Designing a minibinder against an actinomycete universal stress protein

A tryptophan, with its broad indole ring, sits on a helix beside the last strand of the target, a universal stress protein from Actinomycetes. The structures and binding effects described here all come from computation, not measurement.

Target sequence: MAGKPQTVIAGIDGSEESGNALRWAAEYVQRVGGIVHAITVWSQPVQFGYRLPTPDAELETRARNSLETITEPVKAAYPDVDIRPRLVRGQIIDEFVGLTEQADLLVLGNKGHGAFTGMMVGSVALKLVHHAKCPVLVVR

Starting binder, 64 residues: MKEYEGEIENSKGDKAKVLILVPDSKDKKKQNFLLAIEPVDKNKRIFPLDEEEFEKIKKIAKKL

The binder's third strand pairs with the target's last strand, F33, L35 and I37 making backbone hydrogen bonds to target V136, V138 and R140. The following binder loop passes the tryptophan, target W24. Each mutant is made from, and compared with, the best design so far.

1. Problem: If M1Y and I37Q go into the binder, is the complex more or less stable? Solution: Much less stable, by prediction, so neither is kept. At the binder's N-terminus, methionine touches target H130, while tyrosine hydrogen-bonds to it and also reaches L126 and V129. In the third strand, Q37 retains the backbone pairing and contact with target L137. A polar amide beside that leucine may be costly, but the two substitutions cannot be judged separately.

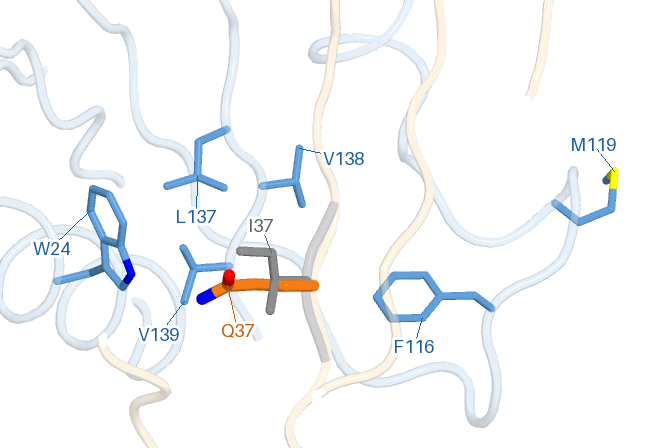
I37Q, with the old side chain gray, the new one orange and target residues, including W24, L137 and V139, blue. In every panel, a dashed line is a polar contact in that particular model; the text counts only contacts that most of the models share.

2. Problem: Does the S25D, K63S mutant outperform the best design so far? Solution: No, predicted binding is on par, and the starting design stays. Binder position 25 lies in a loop and 63 in the helix. Neither makes lasting contact with the target before or after, which probably explains the tolerance.

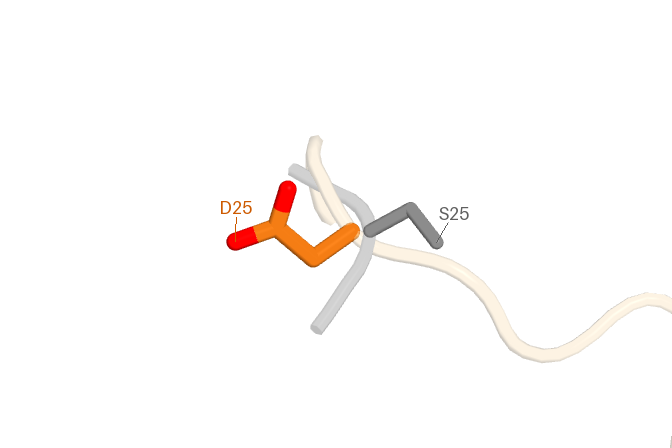
S25D, with no target residue near enough to draw.

3. Problem: Judge the L35S, F47Y mutant: does binding drop? Solution: Yes, predicted binding drops, and both are discarded. S35 preserves the strand pairing but loses leucine's contact with target L137. Binder loop residue 47 hydrogen-bonds to target W24 through its backbone with either ring. The lost hydrophobic contact is a plausible cause, though it is not tested alone.

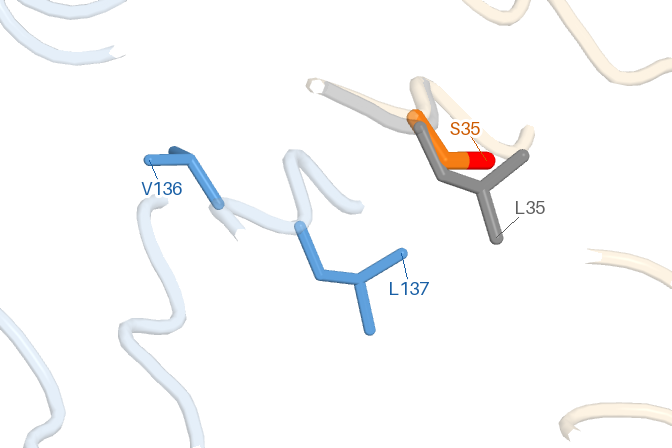
L35S beside target V136 and L137.

4. Problem: How does L34R alter the way the binder recognises the target? Solution: Modelled recognition worsens greatly, so leucine stays. From the third strand, L34 nestles among target A125, V129, V136 and V138. The mutant cannot be placed reliably, so its contacts are unknown, but a long, charged side chain probably fits this nonpolar patch poorly.

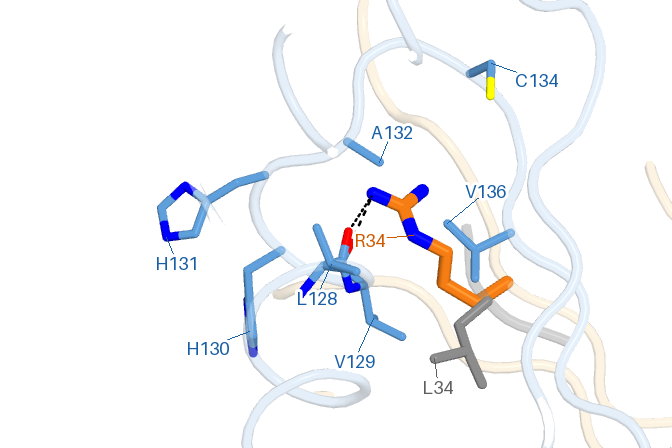
L34R with target residues including V129, H130 and V136.

5. Problem: What's the verdict on K26P with R45L? Solution: Unfavourable, with far weaker predicted binding, and neither is retained. Both sit in binder loops, K26 without steady target contact and R45 near the like-charged target R23. Removing that repulsion might seem helpful, while proline might distort its loop. The mutant has no dependable modelled arrangement, leaving the cause unresolved.

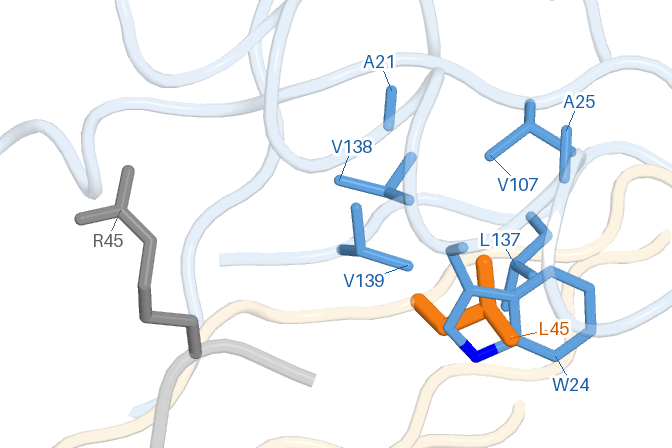
R45L, laid onto the earlier design's pose, with target residues including A21, W24 and V139.

6. Problem: At best estimate, does E51R strengthen, weaken or preserve binding? Solution: It strengthens predicted binding and is carried forward. On the binder's helix, glutamate only grazes target G3 and V32. Arginine rests against both and hydrogen-bonds to the backbone of target K4 and V32. Its longer reach and ability to donate hydrogen bonds to carbonyls likely account for the gain.

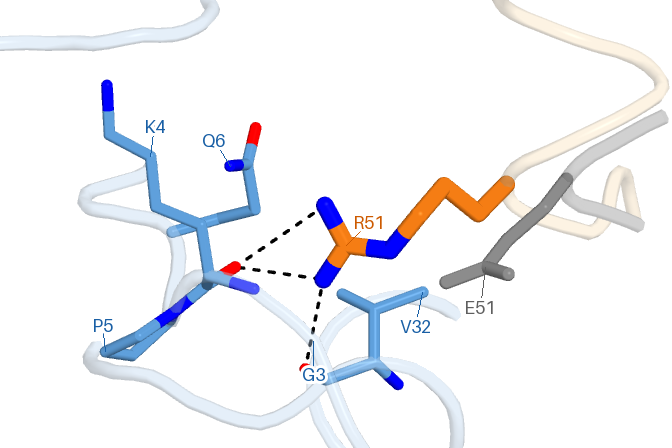
E51R near target G3, K4 and V32.

7. Problem: With I46K in the binder, is the complex more or less stable? Solution: Far less stable in the model, so isoleucine remains. This loop residue lies against target R23 and W24, whereas lysine merely brushes R23. Binder L19 and E38 also lose target M119, and R51 loses its hydrogen bond to target V32. Lysine probably gives up nonpolar cover for the tryptophan while bringing positive charge toward an arginine.

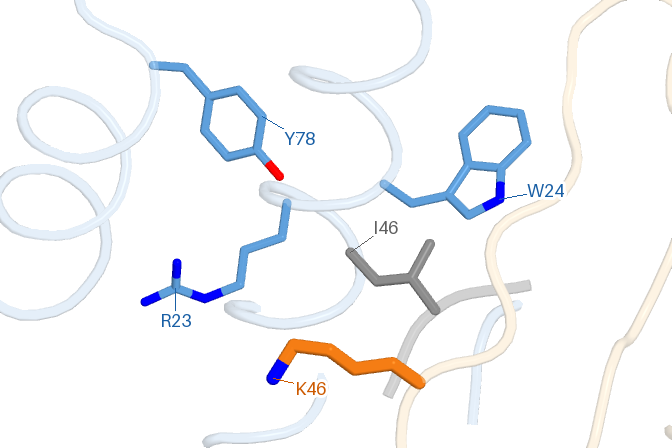
I46K with target R23, W24 and Y78.

8. Problem: Is it fair to say that L49A outperforms the best design so far? Solution: No, it is predicted to underperform and is dropped. Alanine in this binder loop still touches target W24, but the backbone hydrogen bond to target R31 disappears. Binder F54 gains contact with target W24 and Y28, and I46 with target E27, apparently too little to make up for the smaller side chain.

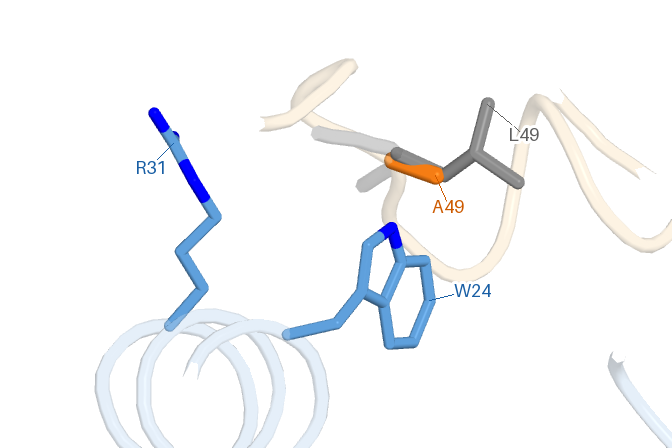
L49A beside target W24 and R31.

9. Problem: Judge the L35D mutant: does binding drop? Solution: Yes, computed binding drops steeply, and leucine is retained. L35 pairs with target V136 and V138 and leans on L137, while the mutant yields no trustworthy placement. Burying a carboxylate at this hydrophobic strand junction is likely expensive.

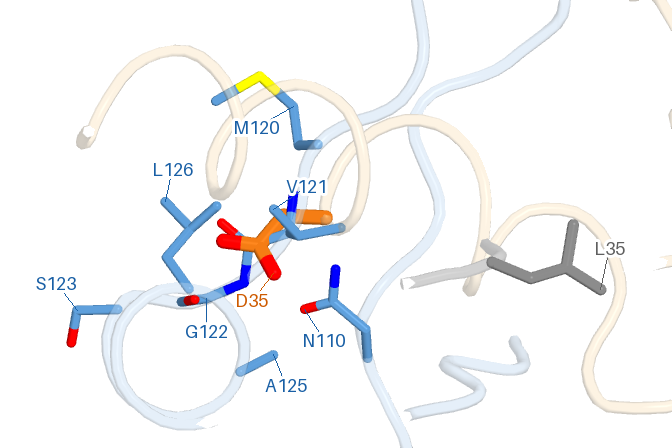
L35D, laid onto the earlier design's pose, with target residues including V121, A125 and L126.

10. Problem: How does K17Y alter recognition of the target? Solution: Predicted recognition is essentially unchanged, and tyrosine is not adopted. From the binder's second strand, lysine skims target G114, A115, F116 and M119, while tyrosine skims only M119. Neither seems engaged enough to matter much.

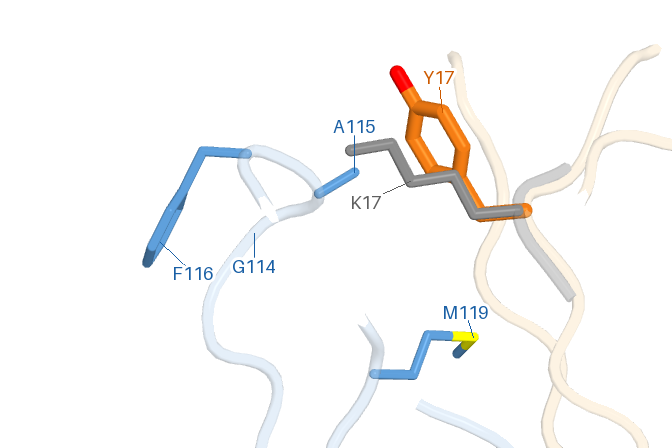
K17Y near target G114, A115, F116 and M119.

11. Problem: What's the verdict on L35H? Solution: Unfavourable, with much weaker binding expected, so L35 stays. Histidine keeps the strand pairing and contact with target L137, though binder N32 loses its hydrogen bond to target V129 and R51 its packing against target V32. These shifts hardly explain so large a loss. Taken with serine and aspartate, the result suggests that this position needs a nonpolar side chain.

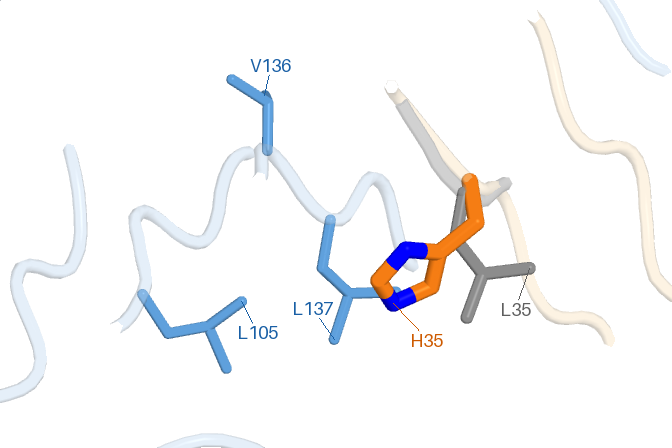
L35H with target L105, V136 and L137.

12. Problem: Is N32F estimated to strengthen, weaken or preserve binding? Solution: It weakens predicted binding and is set aside. In the loop before the binder's third strand, asparagine hydrogen-bonds to the backbone of target V129, A132 and C134. Phenylalanine instead lies against target K133, C134 and P135, and that packing apparently cannot replace the amide's bonds.

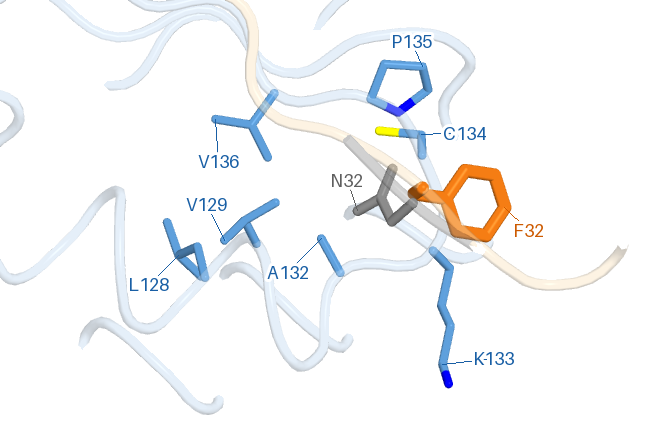
N32F among target residues including V129, K133, C134 and P135.

13. Problem: If L21V and A36D go in together, is the complex more or less stable? Solution: Much less stable, as computed, and neither is kept. In the second strand, L21 grazes target V121, L126 and V129, and valine only V129. In the third, A36 lightly touches target M119, V121 and V138, while aspartate presses against V138 and forms a salt bridge with R140. Binder L19 and E38 lose target M119, and L34 loses target V136. Disturbed packing may outweigh the salt bridge, with either substitution potentially responsible.

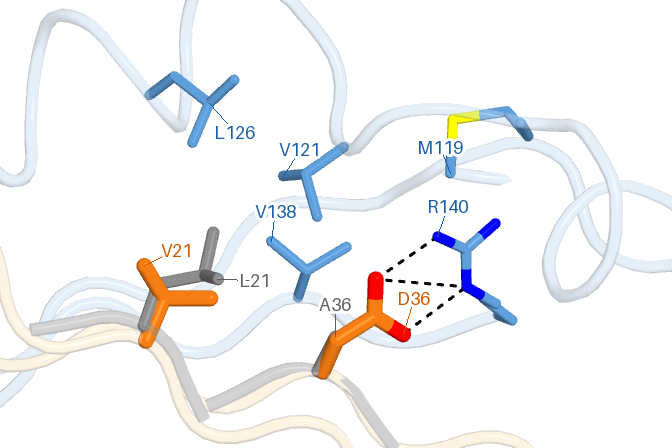
A36D and L21V with target M119, V121, L126, V138 and R140.

14. Problem: Does the K17H, Q31K mutant outperform the best design so far? Solution: Yes, it is predicted to bind better, and both substitutions are carried forward. H17 settles against target F116, which lysine only skims, while binder loop residue 31 has no steady target contact in either form. Binder I46 also gains target E27, and E38 loses target M119. Ring-to-ring packing may help, but tyrosine at 17 brings no gain, and histidine is not tested alone.

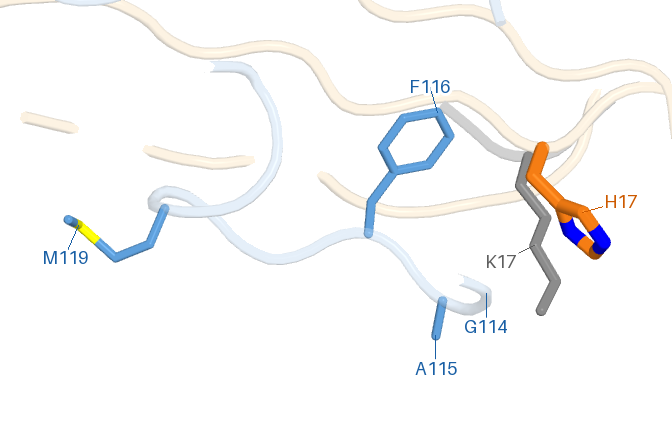
K17H near target G114, A115, F116 and M119.

15. Problem: Judge the N32Y mutant: does binding drop? Solution: Yes, it drops in the prediction, so asparagine stays. Tyrosine rests against target K133 and C134 and hydrogen-bonds to the K133 backbone, but forfeits the bonds to V129, A132 and C134. As with phenylalanine, a bulky ring seems to suit this target turn less well than a compact amide.

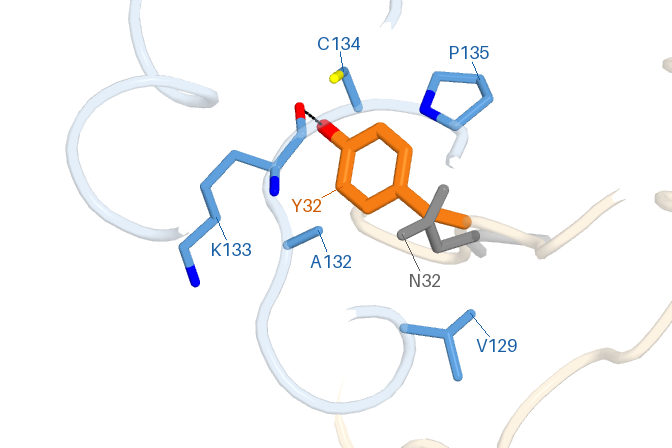
N32Y with target V129, A132, K133, C134 and P135.

16. Problem: How does F47V alter the way the binder recognises the target? Solution: Modelled recognition improves, and valine is kept. The backbone hydrogen bond to target W24 persists. Binder I37 gains target V139, and I46 trades target E27 for N20, although binder K12 now approaches the like-charged target R31. Valine adds no contact of its own, so it may act indirectly by letting the loop settle differently.

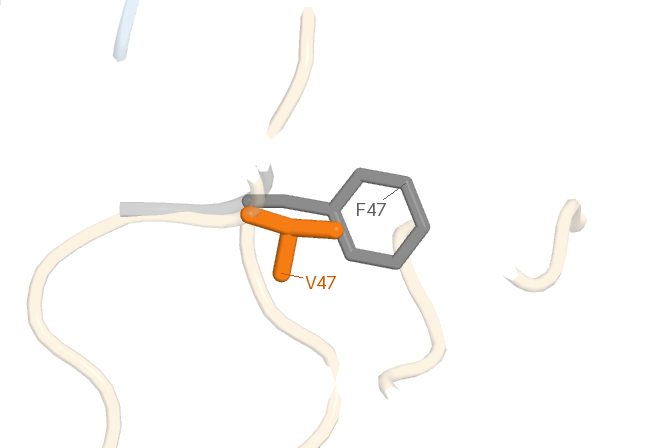
F47V, with no target residue near enough to draw.

The best design overall carries K17H, Q31K, F47V and E51R, and is predicted to bind far better than the start.

Final sequence: MKEYEGEIENSKGDKAHVLILVPDSKDKKKKNFLLAIEPVDKNKRIVPLDREEFEKIKKIAKKL

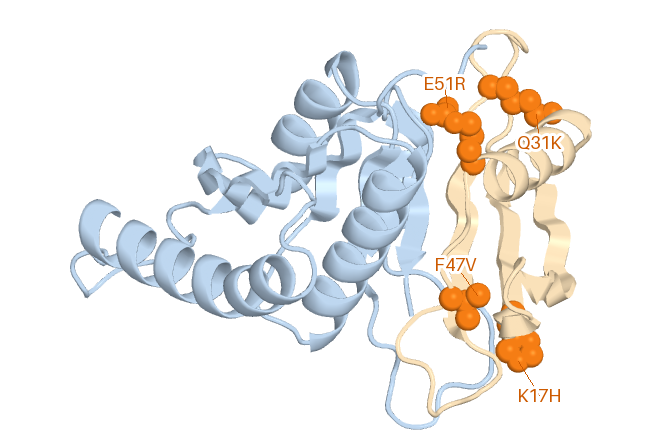
The final complex, with the target pale blue, the binder pale orange and side chains that differ from the start as orange spheres.

What does this target want from a binder? The predictions favour a strand, binder residues 33 to 37, paired with target V136 to R140. Along it they favour leucine at 34 for the patch around target V129, and leucine at 35 against target L137. Flanking the strand, the small amide of binder N32 bonds to the target backbone, and E38 forms a salt bridge with target R140.

Around target W24, the predictions favour sizeable aliphatic side chains at binder positions 46 and 49, with valine over phenylalanine at 47. On the binder's helix, arginine at 51 reaches the backbone of target K4 and V32, while F54 covers target Y28 and L105. Binder H17 and K31 are supported only as a pair. The predictions argue against charge at binder position 34, polar residues at 35, lysine at 46, alanine at 49 and aromatic rings at 32.